# A helical minibinder against thioredoxin

The binder covered a mixed surface on thioredoxin from *Peptoclostridium acidaminophilum*: a helix bearing arginines and an isoleucine, an adjoining loop with exposed leucines, and a polar loop with an aspartate. All structures and outcomes described here were computed, by predicting each complex and assessing its interface, and none was measured.

Target sequence: MSALLVEIDKDQFQAEVLEAEGYVLVDYFSDGCVPCKALMPDVEELAAKYEGKVAFRKFNTSSARRLAISQKILGLPTITLYKGGQKVEEVTKDDATRENIDAMIAKHVG

Starting binder, 90 residues: SMRRKRERLLREARRYLSPELYRLLEEFADSFDDTEEDIRWLGRFIYLVLRREGVDVGEEEFGEEEESEEERRMPEIAMDELRRRVAANQ

Here is the predicted structure of the unmutated complex.
Amino acid sequence: MSALLVEIDKDQFQAEVLEAEGYVLVDYFSDGCVPCKALMPDVEELAAKYEGKVAFRKFNTSSARRLAISQKILGLPTITLYKGGQKVEEVTKDDATRENIDAMIAKHVG
Amino acid sequence: SMRRKRERLLREARRYLSPELYRLLEEFADSFDDTEEDIRWLGRFIYLVLRREGVDVGEEEFGEEEESEEERRMPEIAMDELRRRVAANQ
Repeated sequence: MSALLVEIDKDQFQAEVLEAEGYVLVDYFSDGCVPCKALMPDVEELAAKYEGKVAFRKFNTSSARRLAISQKILGLPTITLYKGGQKVEEVTKDDATRENIDAMIAKHVG
Repeated sequence: SMRRKRERLLREARRYLSPELYRLLEEFADSFDDTEEDIRWLGRFIYLVLRREGVDVGEEEFGEEEESEEERRMPEIAMDELRRRVAANQ
């Protein structure tokens, strides 16, 4: 199975997230974030579950701190759901569990 | 080491911030890695926060000045969001 959780950098963020018309989920992580790495396999499985309904991206905040702060990402892990380039819901830190992420997505995409 | 520098920066911030505001800063700082780039951002962020809280601190302790308009607004954006999240939990 090919990777459906696609890493994007700051040069891609505008087009892939802010200019996207549909739903995009961004998995914010950093190189030193152990809980982020632990969550990643669950996010990958959710990307397969919602294929065709939500585009899944991951974004390394270590290389783009200014962009992360501008998006109000103040804790890791943070999983943010966008629609039409606008943040609609997110789960952060201890709330960023597979169950909560799945429920968040289902709430919006049905 | 960058971990020792992080600890020093947070210790200095603790001296001037209320316990509640310091706790918010500490939580935000947990999202930073112990790399030169991240610790430089953390130092600059703390300096700007302290300055906006009216604390007169020297720049040399917190890193060199790189104050663009975007950098001036970052501490306000981050602190406003942290305060909003604390209020929402009450």

The binder met this surface with helices 2, 3 and 4 and the loop after helix 2. Each mutant was compared with the parent sequence, meaning the best design up to that point.

## The target helix and its neighbouring loop

Here is what S31F with E81I did to the binder: it lowered predicted affinity, and the parent sequence stayed. Binder S31 had made a backbone hydrogen bond to target R65 and rested against G75 and L76, while binder E81 lay along target K72 and L74. The mutant could not be placed reliably. Crowding by phenylalanine or loss of an acid near a lysine may have mattered, but the two were not separated.

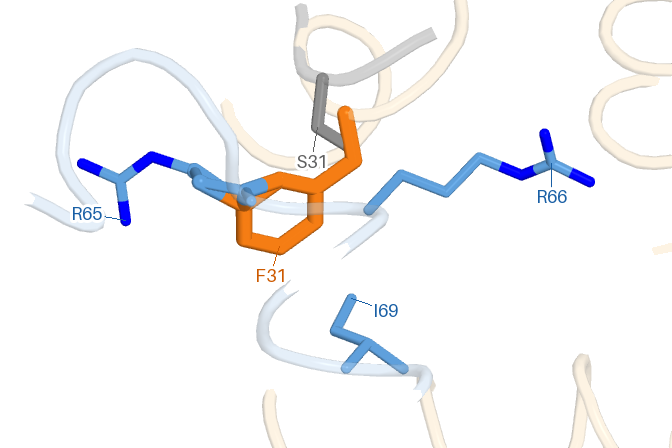
S31F near target R65, R66 and I69, with the old binder laid onto the new pose, the old side chain gray, the new one orange and target residues blue. The close-ups each come from a single predicted structure, whose polar contacts are dashed; a bond that most other predictions lack is treated as absent in the text.

With M74L, the binder was predicted to bind far more strongly, and this mutant became the parent sequence. Leucine touched target R66 and I69, just as methionine had. Elsewhere, salt bridges formed from binder E27 to target K93 and from binder E70 to target R66, and binder D38 met target S62. The less flexible leucine may have seated helix 4 better, although its own contacts did not explain the size of the gain.

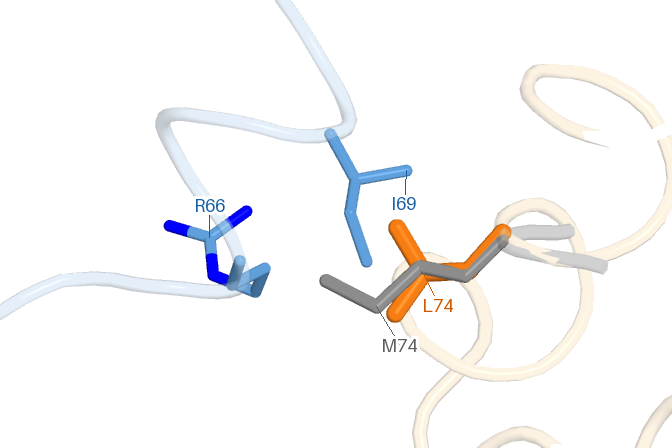
Binder M74L beside target R66 and I69.

Predicted affinity for the mutant combining Y16K, F28Y, G43A and A78V went up, and all four mutations were carried forward. Binder positions 16 and 43 had no lasting target contact before or after. At binder position 28, tyrosine kept phenylalanine's contact with target L74 but not with I69. Valine at 78 reached both, where alanine had reached only L74. Binder D33 also met target G32, while binder E27 lost its salt bridge and binder L74 left target R66. Fuller hydrophobic packing was a plausible cause, but this mutant isolated no single mutation.

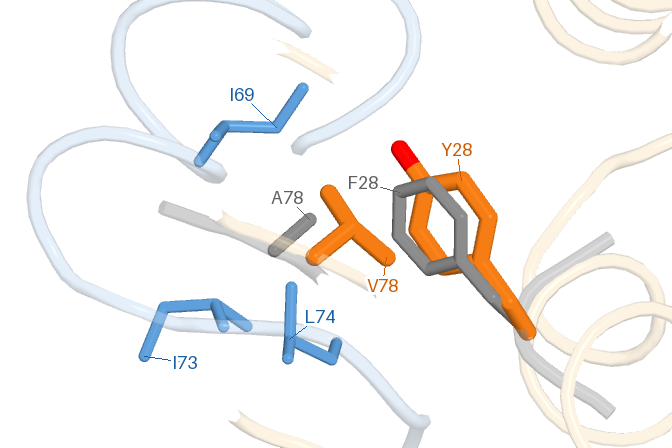
F28Y and A78V with target I69, I73 and L74.

## Helices 2 and 3, from target R65 to K93

The bottom line on E27W with W41Q was improved predicted binding, and both entered the parent sequence. Binder E27 had only grazed target L74 and K93. Tryptophan lay against L74, G75, T92 and K93 and made a backbone hydrogen bond to K93, while binder S31 lost contact with target G75. At binder position 41, a bulky ring against target R65 and R66 gave way to an amide that hydrogen-bonded to R65. Either mutation could have accounted for the gain.

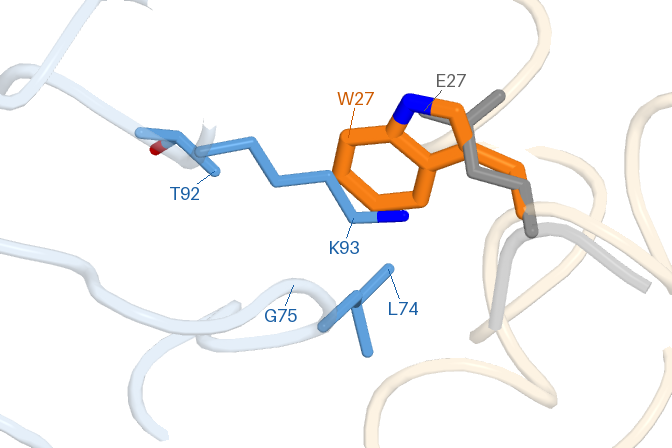
E27W with target L74, G75, T92 and K93.

What Y28M with F32Q did was lower predicted affinity sharply, so neither was kept. Binder Y28 had covered target L74, and binder F32 had leaned on target R65. Without these rings, no dependable binding position emerged. Aromatic rings offer broad faces to leucine and arginine, which flexible replacements may have failed to supply.

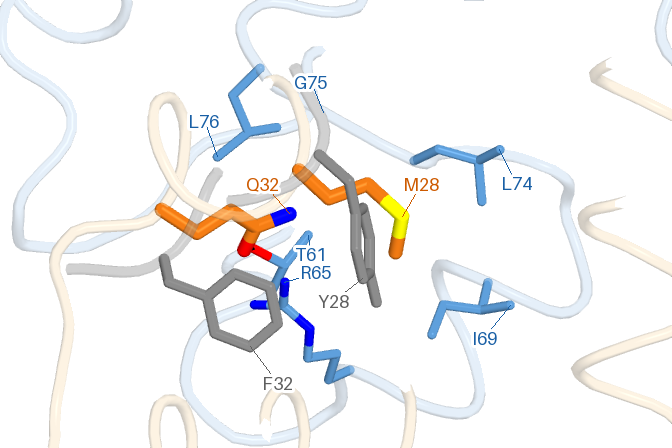
F32Q and Y28M with target T61, R65, I69, L74, G75 and L76.

## Helix 4 against target R66 and I69

With E71D, the binder was expected to bind about as strongly, and the parent sequence was retained. Binder E71 had only brushed target R66, whereas aspartate formed a salt bridge with it. Binder R84 also came near target K72, and repulsion between those positive charges may have offset any benefit.

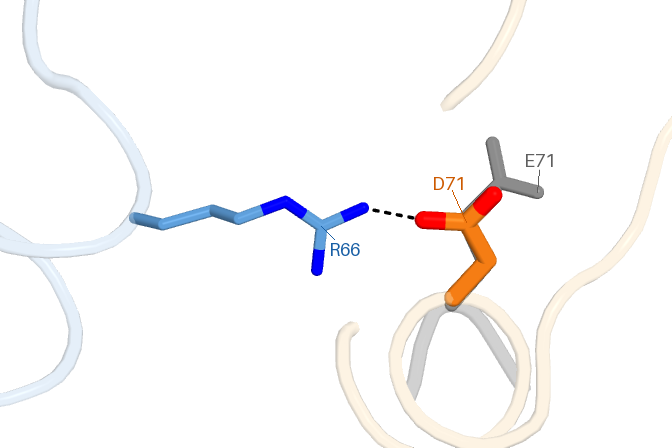
E71D beside target R66.

Predicted affinity for the V78A mutant went down, so valine stayed. Alanine still touched target I69 and L74, but presumably filled the space less well. Nearby, binder E71 replaced E70 in the salt bridge to target R66 and binder I77 reached target I69, while binder D33 lost its hydrogen bond to target S62. This reversal suggested that valine had contributed to the earlier four-mutation gain.

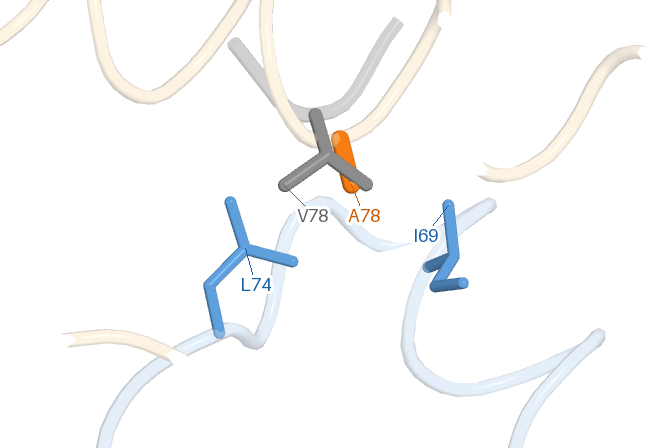
V78A with target I69 and L74.

## Around target S62 and R65

The verdict on F32D was much poorer predicted binding, and it was dropped. Phenylalanine had rested on target R65, but aspartate made only a glancing contact with S62. The binder shifted, its W27 lost target L74, T92 and the hydrogen bond to K93, and its R6 approached the like-charged target R65. Position 32 appeared to need a packing surface, for which a charge opposite to the arginine's was no substitute.

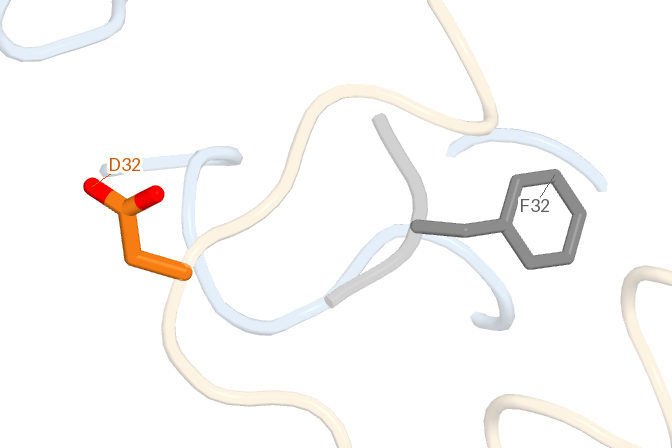
F32D, with the old binder laid onto the new pose.

The effect of D38Q was a large fall in predicted affinity, and the parent sequence stood. Binder D38's salt bridge with target R65 became hydrogen bonds to S62 and R65. Binder D33 also lost its hydrogen bonds to target S30 and S62 and came near the acidic D31. A neutral amide apparently could not replace the charge pair, which may also have helped position the binder's loop.

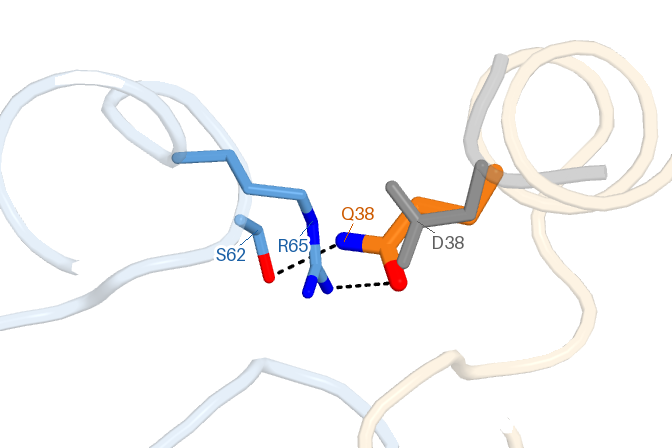
D38Q with target S62 and R65.

## The target loops and the flanking arginines

Carrying W27E and T35E, the binder was predicted to bind far less strongly, and the pair was not kept. Glutamate at 27 gave up tryptophan's broad contacts and scarcely reached target K93. Binder T35 had made no steady contact, but glutamate there sat near target D31, where repulsion was likely. Salt bridges from binder D30 to target K93 and binder E70 to target R66 also disappeared. This mutant alone could not show which mutation was responsible.

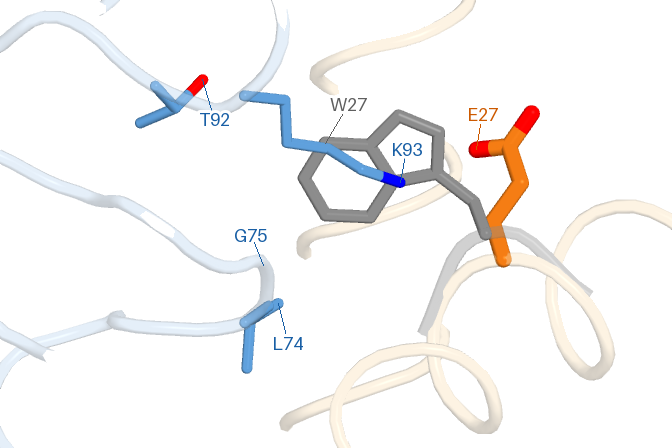
W27E with target L74, G75, T92 and K93.

Predicted affinity for the W27Q and E70Y mutant stayed about the same, leaving the parent sequence in place. Glutamine kept the backbone hydrogen bond to target K93 without tryptophan's packing. Tyrosine kept contact with target R66 without glutamate's salt bridge, and binder V78 lost target I69. Either these contacts mattered little or the mutations offset each other.

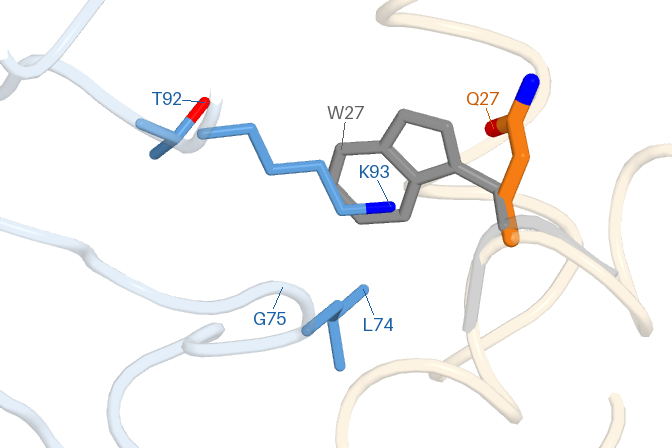
W27Q with target L74, G75, T92 and K93.

The bottom line on W27K, F32D, D38L and Q41E together was far poorer predicted binding, and none was carried forward. In the parent sequence, binder W27 lay against the target loops, while binder F32, D38 and Q41 held target R65 through packing, a salt bridge and a hydrogen bond. The mutant had no trustworthy placement. Disruption around R65 was a likely cause, consistent with F32D and D38Q.

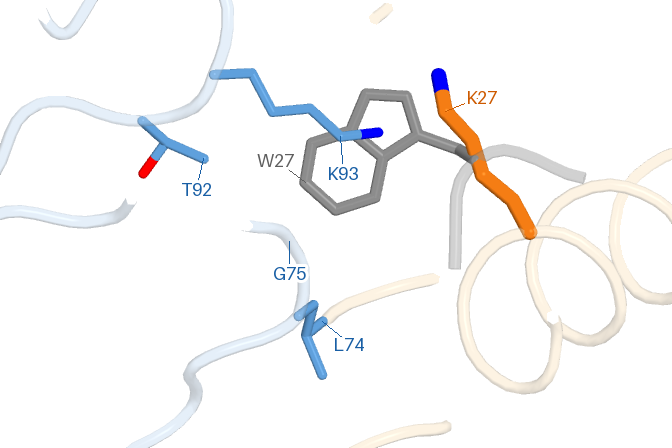
W27K with target L74, G75, T92 and K93.

Here is what Y28I did: it greatly lowered predicted affinity, so tyrosine stayed. Isoleucine still touched target L74, but binder V78 lost target I69, binder E70 lost its salt bridge to target R66, and binder D33 approached target D31. Hydrophobicity alone seemed insufficient, and a flat ring may have set the spacing of the interface better than a short, branched side chain.

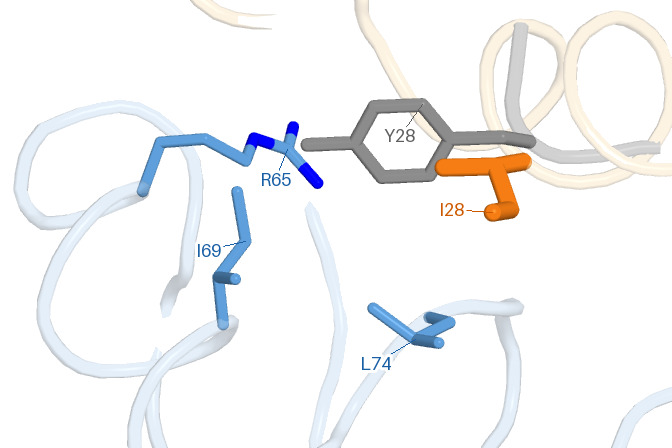
Y28I with target R65, I69 and L74.

With W27E alone, the binder was predicted to bind more strongly, and this mutant became the parent sequence. Tryptophan's contacts shrank to a faint touch on target K93, and binder D30, S31 and D33 lost interactions with target K93, L76 and S62, respectively. However, binder Q41 gained a hydrogen bond to the backbone of target S62, and binder E71 formed a salt bridge with target R66. Removing the ring may have let the binder settle toward the target helix. By comparison, the earlier gain from E27W with W41Q pointed to W41Q, and the loss from W27E with T35E pointed to T35E.

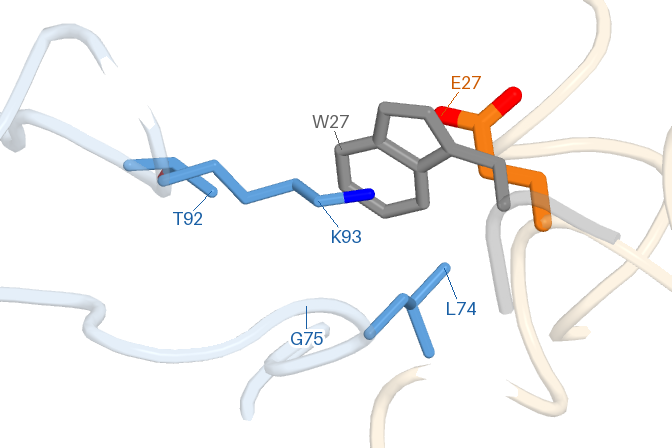
W27E beside target L74, G75, T92 and K93.

## The whole interface

The best design was this W27E mutant, which had a confidently modelled interface and far better predicted binding than the start. It carried Y16K, F28Y, W41Q, G43A, M74L and A78V.

Final binder sequence: SMRRKRERLLREARRKLSPELYRLLEEYADSFDDTEEDIRQLARFIYLVLRREGVDVGEEEFGEEEESEEERRLPEIVMDELRRRVAANQ

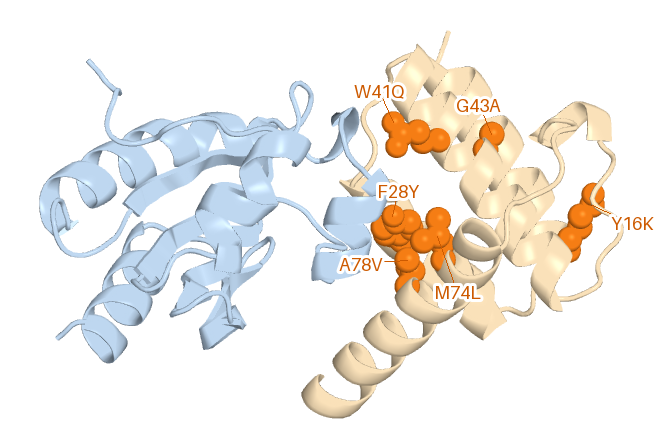
The final complex, with the target pale blue, the binder pale orange and side chains that differ from the start as orange spheres.

The predictions favored a close hydrophobic fit over target I69 and L74, made by an aromatic ring at binder position 28, leucine at 74 and valine at 78, with I77 and L82 alongside. Around target R65, they favored phenylalanine at binder position 32, aspartate at 38 and glutamine at 41. Polar contacts completed the interface: binder D33 with target S30 and G32, binder E70 and E71 with target R66, binder E81 with target K72, and binder R85 with target K72 and E90.

The predictions argued against removing the rings at binder positions 28 and 32, neutralizing 38, shrinking 78, or placing an acid at 35 near target D31. At binder position 27, they preferred glutamate to tryptophan despite the larger residue's extra contacts.